User: Which surface does this 94-residue minibinder cover on its target, a MerR family transcriptional regulator from Eubacteriales?

Target: MKNFRENEIIKLTVSQFAKLHNVNKRTLHYYDEIGIFSPDYKGENGYRYYDYMQGVDFEYIKMLKELNMGLDEIKRYIDNPNEEDFKEIAEVKIKEIDQEIRTLNRRREVLEDKLNKLNKCDDLRKKNSVKVIECEEQKFFYTPFKFEDDDLKQLISHIKDVWTVDEYCKGIGSFISVDKIQRGEFEEYDGLFIEMLDDMESKNTKNTIIKPKGKYICAYHMGDWDTLPDFYDEIVEYAEENNLTLVGYSFEIGMNDFAISDMEDYITQIMIRVEENNINSVK

Starting binder: MSREELRKQFIRFILHPDQQRVFLYLLQMTDQILELKKENGMTNEEFDQAVLDLFREVFKQLPDVPKELMLFMFELFIDVFRAADEADADDDDN

This is the structural model for those sequences.
């Protein structure tokens, strides 16, 4: 009645099983070696054969691997599967995955910020720019300067404890009061600042400075910082010519520091809040 | 250099874009050496020497930065990180 080889219908060679389950033969050999998954049959010729139904168990192991389980964890779990052990494993893996997502999101935010800054640099190299723009409110982490040894130790300690590596990657800026700018006093800046990452906005509100909503002079300085004071004279003159009063602080941040090898190519963004003088009172 | 001038040059180092990256790197590496000190039972003298070696290797690539500034920064770092180490030891006594 039947002249089938029964083994050919229900038994698979390593090559056939690997192809059916889209896996490398070396993986199947390794799983057999470590005892996680083995062929049910070894034939007279020394060949390894899998039962077709072993595919159910294999796809389950594959799924557990896709859930970030290590082979040792899988081996221990599949010997005695139960709901409580699976819940414990799943809770741990979900937390691990959530942390990886947070890390990847922070990296994406930093790269997007740097790309946006570099794209602005391409336009800025064609002409210098001093203009008035509208800005939304922005929070920064900040640390003020003082010029004593204990103050410098507090600065280092603050940067070490408060600012994360990802926040450092967005870049460190500096700020200086308009009063110092107008007096030409560029020897003592008022502090450092760093932009907050989206997921860090509730962190350490005590060391936060507010860049208020309003009108700002947005200017871009090209080259080494030794010419920056002369550029501030141009900004002060621009403000006078346009009936604007400079208010508060100038915020300085590098636009391309991570992508240059010569300070002559350096671009500094300068943002200073302004108020219109009395142009409306003349009407 | 006077100590006042060293303090001003340290601030300029932190603000300079190329040197700022070096400053942040030194913070990260010194923190890693402190973790090794805790794990391996390193003495304070061994920690100080490891950090000094780090500073010397890094500043070989910054020949324009005065040796006095490097040593000033090293002293500030040692004072800060040793204070942090002592605070961590008190917390571990929980």

Reply: It covers a helical face bearing the target's Leu152, Lys153, Ile156 and Lys160, and extends past Ile172 to Trp225 and Met263. All structures and effects described here are computed, not measured. Each step is compared with the reference, the best design so far.

User: What happens with glutamine in place of the binder's Phe23 and proline in place of Leu76?

Reply: Phe23 touches the target's Ile156 and Ile159, and Leu76 its Leu152, Lys153 and Ile156. The modelled interaction gets far weaker, so both mutations are dropped. No reliable binding position emerges. Lost hydrophobic packing, a proline distorting helix 4, or both could be responsible.

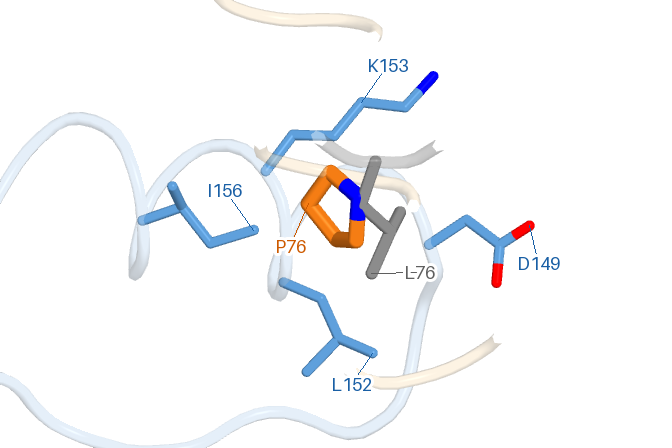
Proline (orange) in place of Leu76 (gray) is overlaid on the earlier pose beside target Leu152, Lys153 and Ile156 (blue). These views use one predicted model apiece and draw its polar contacts as dashes; the text follows the consensus of the predictions, so the two can differ.

User: And asparagine in place of His16, with phenylalanine in place of Asp18?

Reply: His16 rests against target Trp225 and Met263, while Asp18 grazes Met263. This variant is expected to be a stronger binder and becomes the reference. Asn16 only brushes Trp225, but Phe18 lies along the target from Ile260 to Met263. The ring plausibly helps by covering that patch, though neither mutation is tested alone.

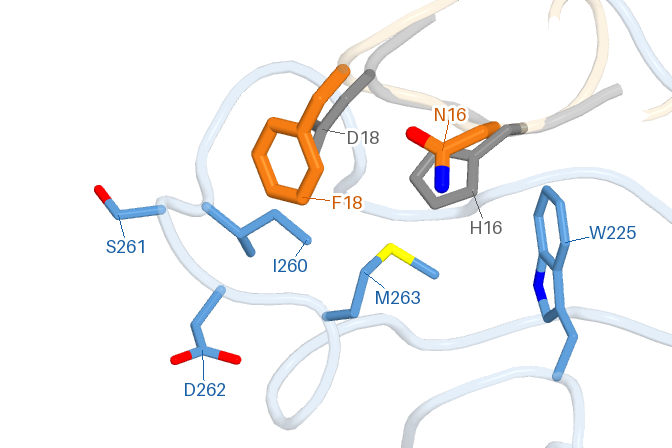
Asparagine and phenylalanine replace His16 and Asp18 near target Trp225, Ile260 and Met263.

User: What about serine in place of Phe81?

Reply: Phe81 leans on target Lys160. The modelled interaction is about the same, and the reference stands. Serine hardly reaches Lys160, and binder Ile11 loses target Leu152, suggesting neither contact is essential.

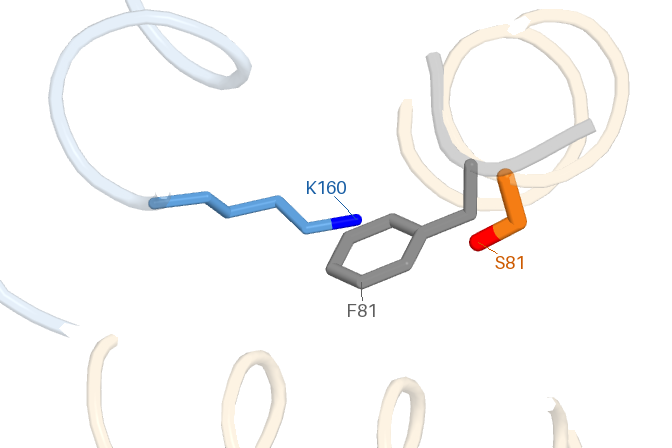
Serine replaces Phe81 beside target Lys160.

User: Lysine in place of Leu52?

Reply: Leu52, in helix 3, has no consistent target contact. Predicted binding is essentially unchanged, so leucine stays. Lysine doesn't engage the target either, which probably explains it.

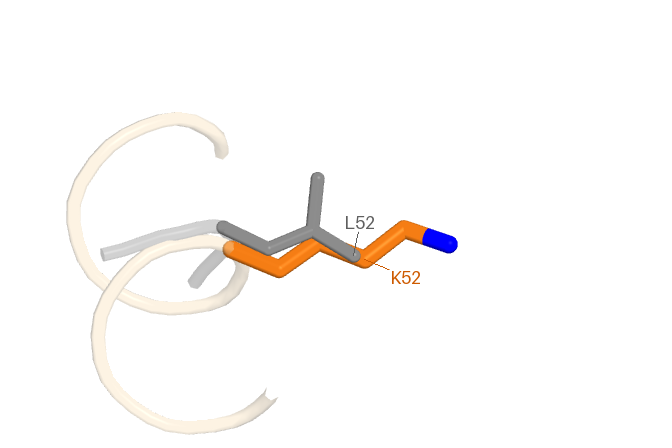
Lysine replaces Leu52, with no target residue nearby.

User: How about proline in place of Arg7 and tryptophan in place of Leu76?

Reply: Arg7 hydrogen-bonds to the target's Phe147 backbone, forms a salt bridge with Asp149, and touches Glu148 and Leu152. Leu76 sits against target Leu152, Lys153 and Ile156. The variant is expected to be a far weaker binder and is discarded. Its placement is uncertain. Proline may disrupt helix 1, or tryptophan may crowd the interface.

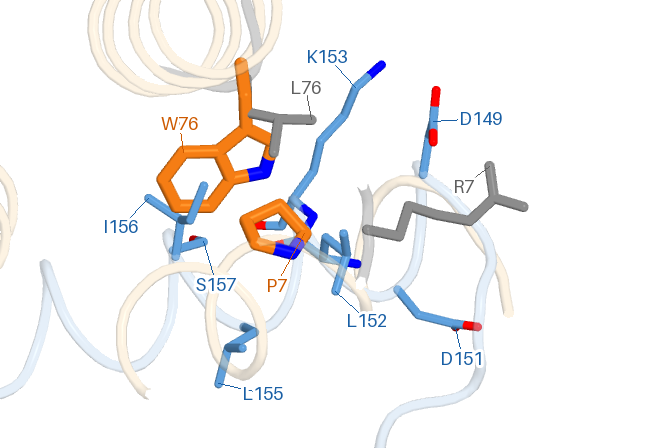
Proline and tryptophan replace Arg7 and Leu76, overlaid on the earlier pose near target Asp149, Leu152 and Ile156.

User: What do threonine in place of Arg12 and tryptophan in place of Phe81 do?

Reply: Arg12 has no lasting target contact, and Phe81 meets target Lys160. The modelled interaction gets stronger, and both mutations carry forward. Trp81 reaches target Ile156 as well as Lys160, Thr12 finds no partner, and binder Leu15 loses target Trp225. The larger ring may cover more hydrophobic surface, but this step cannot separate the two mutations.

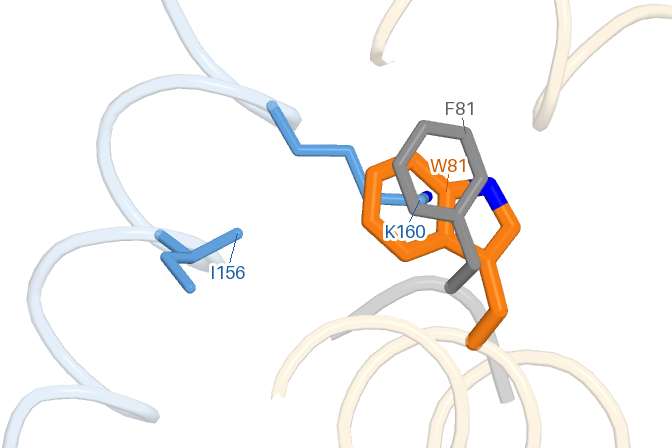
Tryptophan replaces Phe81 beside target Ile156 and Lys160.

User: And aspartate in place of Ala84?

Reply: Ala84 just grazes target Lys160. The modelled interaction holds about level, so alanine remains. Aspartate forms a salt bridge with that lysine, but the cost of shedding water may cancel the gain.

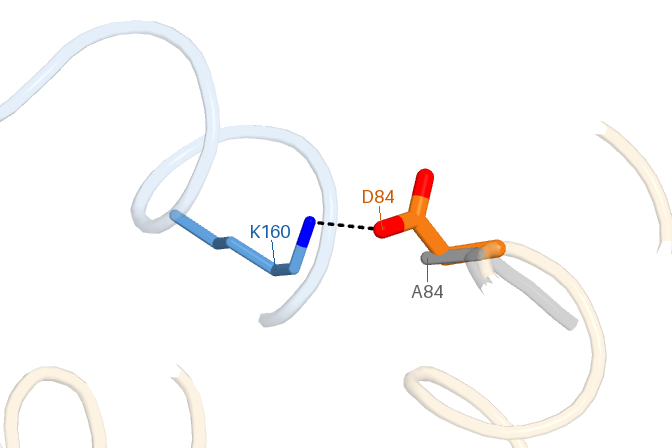
Aspartate replaces Ala84 near target Lys160.

User: Aspartate in place of Phe77?

Reply: Phe77 rests on target Ile156. Here the modelled interaction gets much weaker, and phenylalanine stays. Asp77 pairs with target Lys160 instead, and contacts shift elsewhere, with binder Phe23 losing target Ile159. A salt bridge apparently cannot compensate for putting charge beside a hydrophobic patch.

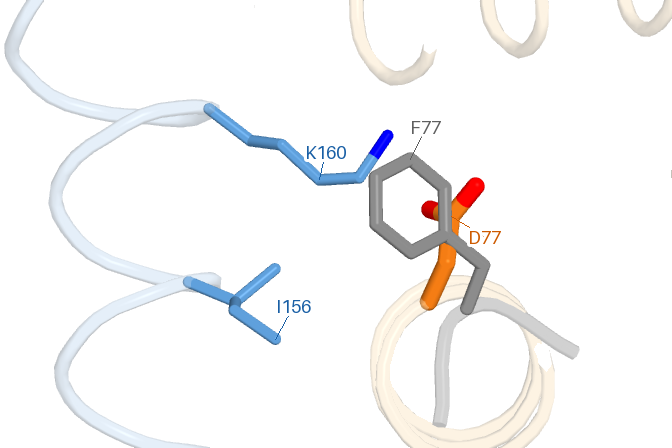
Aspartate replaces Phe77 near target Ile156 and Lys160.

User: What comes of leucine in place of Phe18?

Reply: Phe18 covers the target from Ile260 to Met263. A much weaker binder is expected, so the reference is retained. No dependable arrangement is predicted. Leucine may fit less well than a flat ring, but the starting design docks with aspartate here, so lost packing is only a partial explanation.

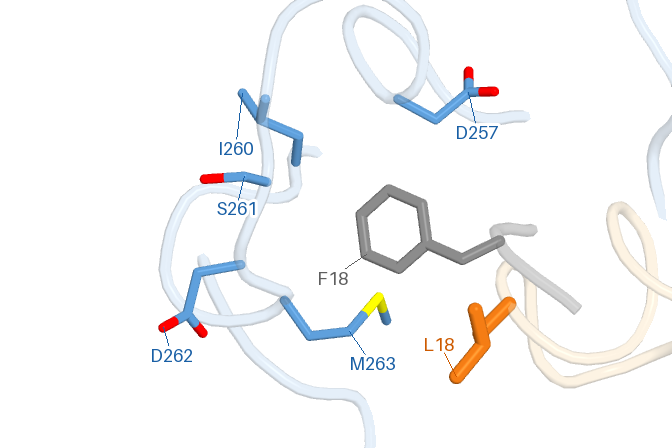
Leucine replaces Phe18, overlaid on the earlier pose near target Asp257, Ile260 and Met263.

User: Asparagine in place of Asp31?

Reply: Asp31 forms a salt bridge with target Lys160. Predicted binding hardly moves, and aspartate is kept. Asparagine skims target Lys160, Trp163 and Thr164, while binder Leu15 and Leu27 pick up target Trp225 and Lys160, respectively. The bridge seems dispensable, or those contacts offset its loss.

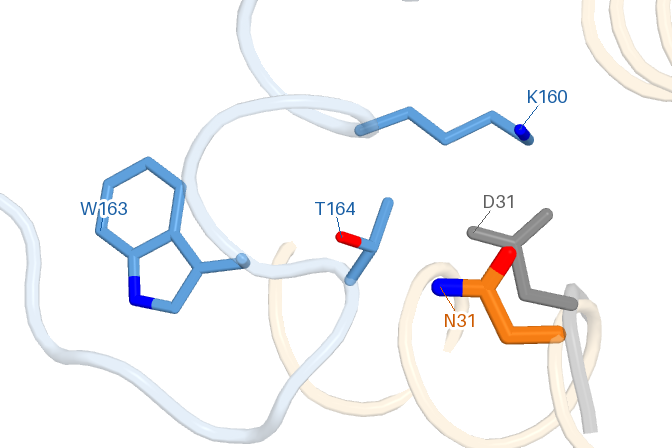
Asparagine replaces Asp31 near target Lys160, Trp163 and Thr164.

User: What about tyrosine in place of Arg7 with lysine in place of Pro17?

Reply: Arg7 now hydrogen-bonds to the target's Phe145 backbone and touches Leu152. Pro17 nestles against target Trp225, Asp257, Met263 and Tyr266. The modelled interaction gets far weaker, and neither mutation is kept. Tyr7 and Lys17 bond to the backbones of target Lys146 and Ile172, respectively, but position 17 loses Asp257 and Met263, and binder Phe18 loses target Ile260 and Ser261. Disturbed packing there may outweigh the new bonds, though either mutation could be responsible.

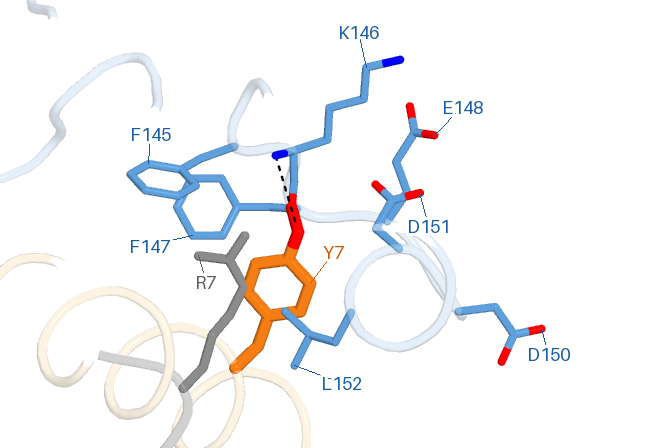
Tyrosine replaces Arg7 near target Lys146, Phe147, Asp151 and Leu152.

User: And tryptophan in place of Phe72, with leucine in place of Asp79?

Reply: Phe72 touches target Leu152, and Asp79 forms a salt bridge with target Lys153. This design is expected to be a much weaker binder and is set aside. Trp72 still meets Leu152, while Leu79 scarcely reaches Lys153. The lost charge pair, the added bulk, or both may be the cause.

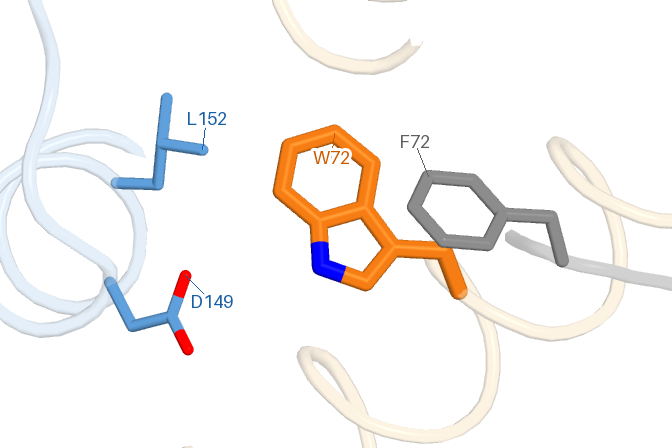
Tryptophan replaces Phe72 near target Asp149 and Leu152.

User: Serine in place of Leu15?

Reply: Leu15 lies against target Phe145 and Tyr189. The modelled interaction gets stronger, making this the reference. Ser15 contacts target Trp225, as do binder Thr12 and Asn16. Binder Phe18 trades target Ser261 and Asp262 for Asp257, and Pro17 loses target Met263. A smaller side chain may let this segment settle around Trp225.

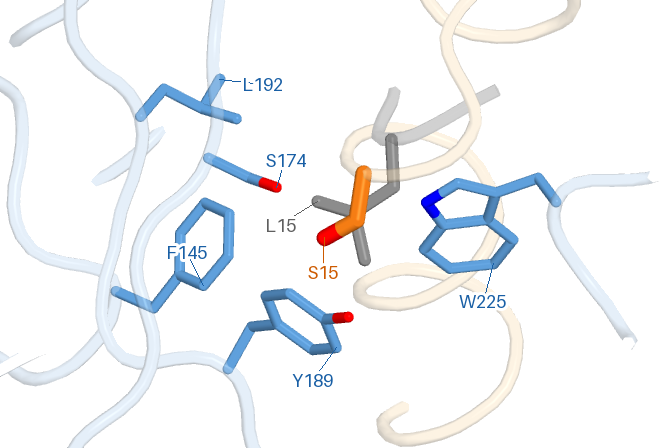
Serine replaces Leu15 near target Phe145, Tyr189 and Trp225.

User: How does arginine in place of Gln20 fare?

Reply: Gln20 touches target Ile172. With arginine, the design is expected to be a stronger binder and becomes the reference. Arg20 keeps that contact, hydrogen-bonds to Ile172's backbone and reaches target Leu192. Its length probably allows it to pack while donating a bond to the carbonyl.

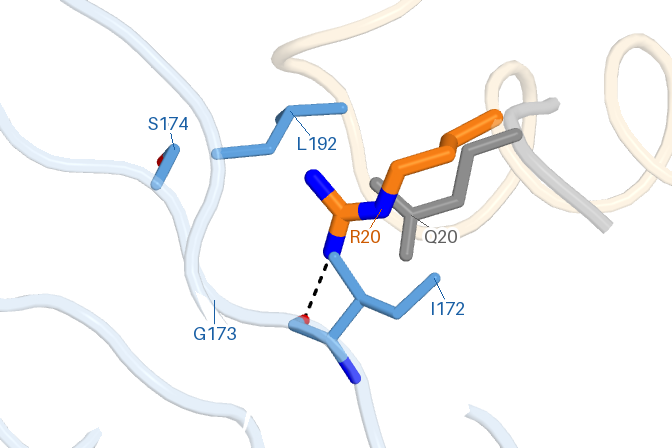
Arginine replaces Gln20 near target Ile172 and Leu192.

User: Arginine in place of Lys38?

Reply: Lys38, in helix 2, makes no persistent target contact. The modelled interaction stays similar, and lysine remains. Arginine keeps the charge and likewise finds no partner, so little effect seems reasonable.

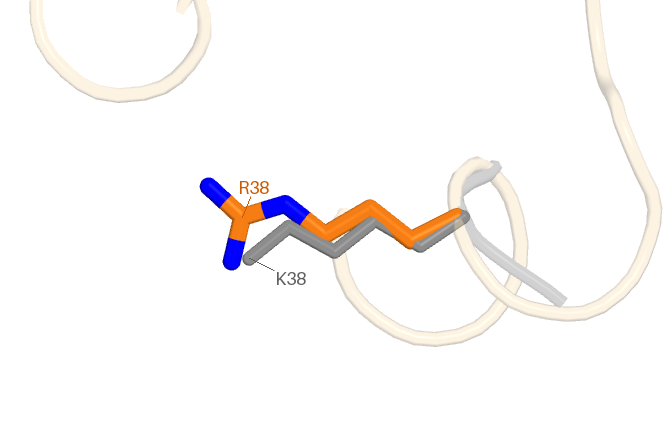
Arginine replaces Lys38, with no target residue nearby.

User: And lysine in place of Gln49?

Reply: Gln49, in helix 3, sits away from the interface. Expected binding is about the same, so the reference holds. Lysine also lacks a stable contact, and its charge is probably too distant to matter.

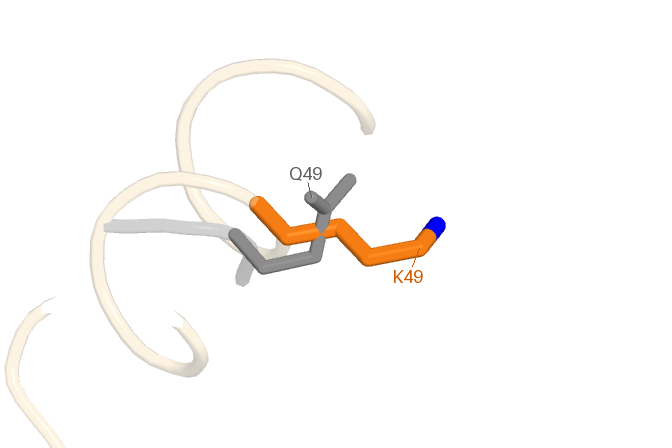
Lysine replaces Gln49, with no target residue nearby.

User: Which design is best overall, and what does this target want from a binder?

Reply: The best carries Thr12, Ser15, Asn16, Phe18, Arg20 and Trp81. It is expected to be a far stronger binder than the starting design, and its interface is confidently predicted.

Final binder: MSREELRKQFITFISNPFQRRVFLYLLQMTDQILELKKENGMTNEEFDQAVLDLFREVFKQLPDVPKELMLFMFELFIDVWRAADEADADDDDN

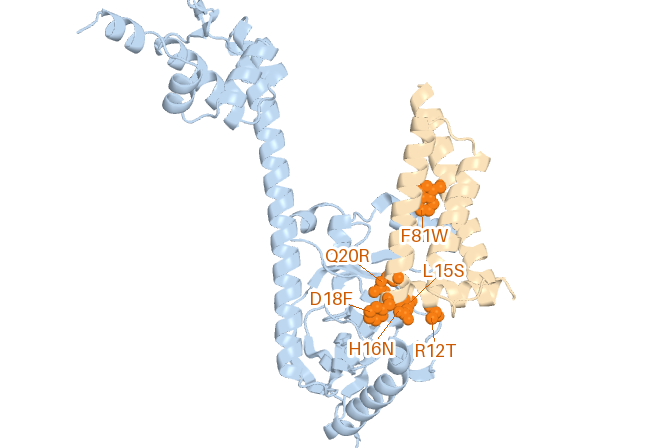
The final complex shows the target in pale blue and the binder in pale orange, with mutated side chains as orange spheres.

The predictions favor hydrophobic side chains over the target's Leu152, Ile156 and Ile159, supplied by binder Phe10, Phe23, Leu27, Phe72, Leu76, Phe77, Val80 and Trp81. Alongside them, binder Arg7 and Asp79 pair with target Asp151 and Lys153.

Around target Trp225, Met263 and Tyr266, they favor a small residue at binder position 15, compact Pro17 and aromatic Phe18. Position 20 suits a long hydrogen-bond donor that reaches the target's Ile172 backbone.

They argue against aspartate at binder position 77 and leucine at 18. Proline at 7 or 76 also looks risky, as does replacing Phe23, Pro17, Phe72 or Asp79, though that evidence comes from paired mutations. An extra salt bridge to target Lys160, or changes away from the interface, bring no predicted gain.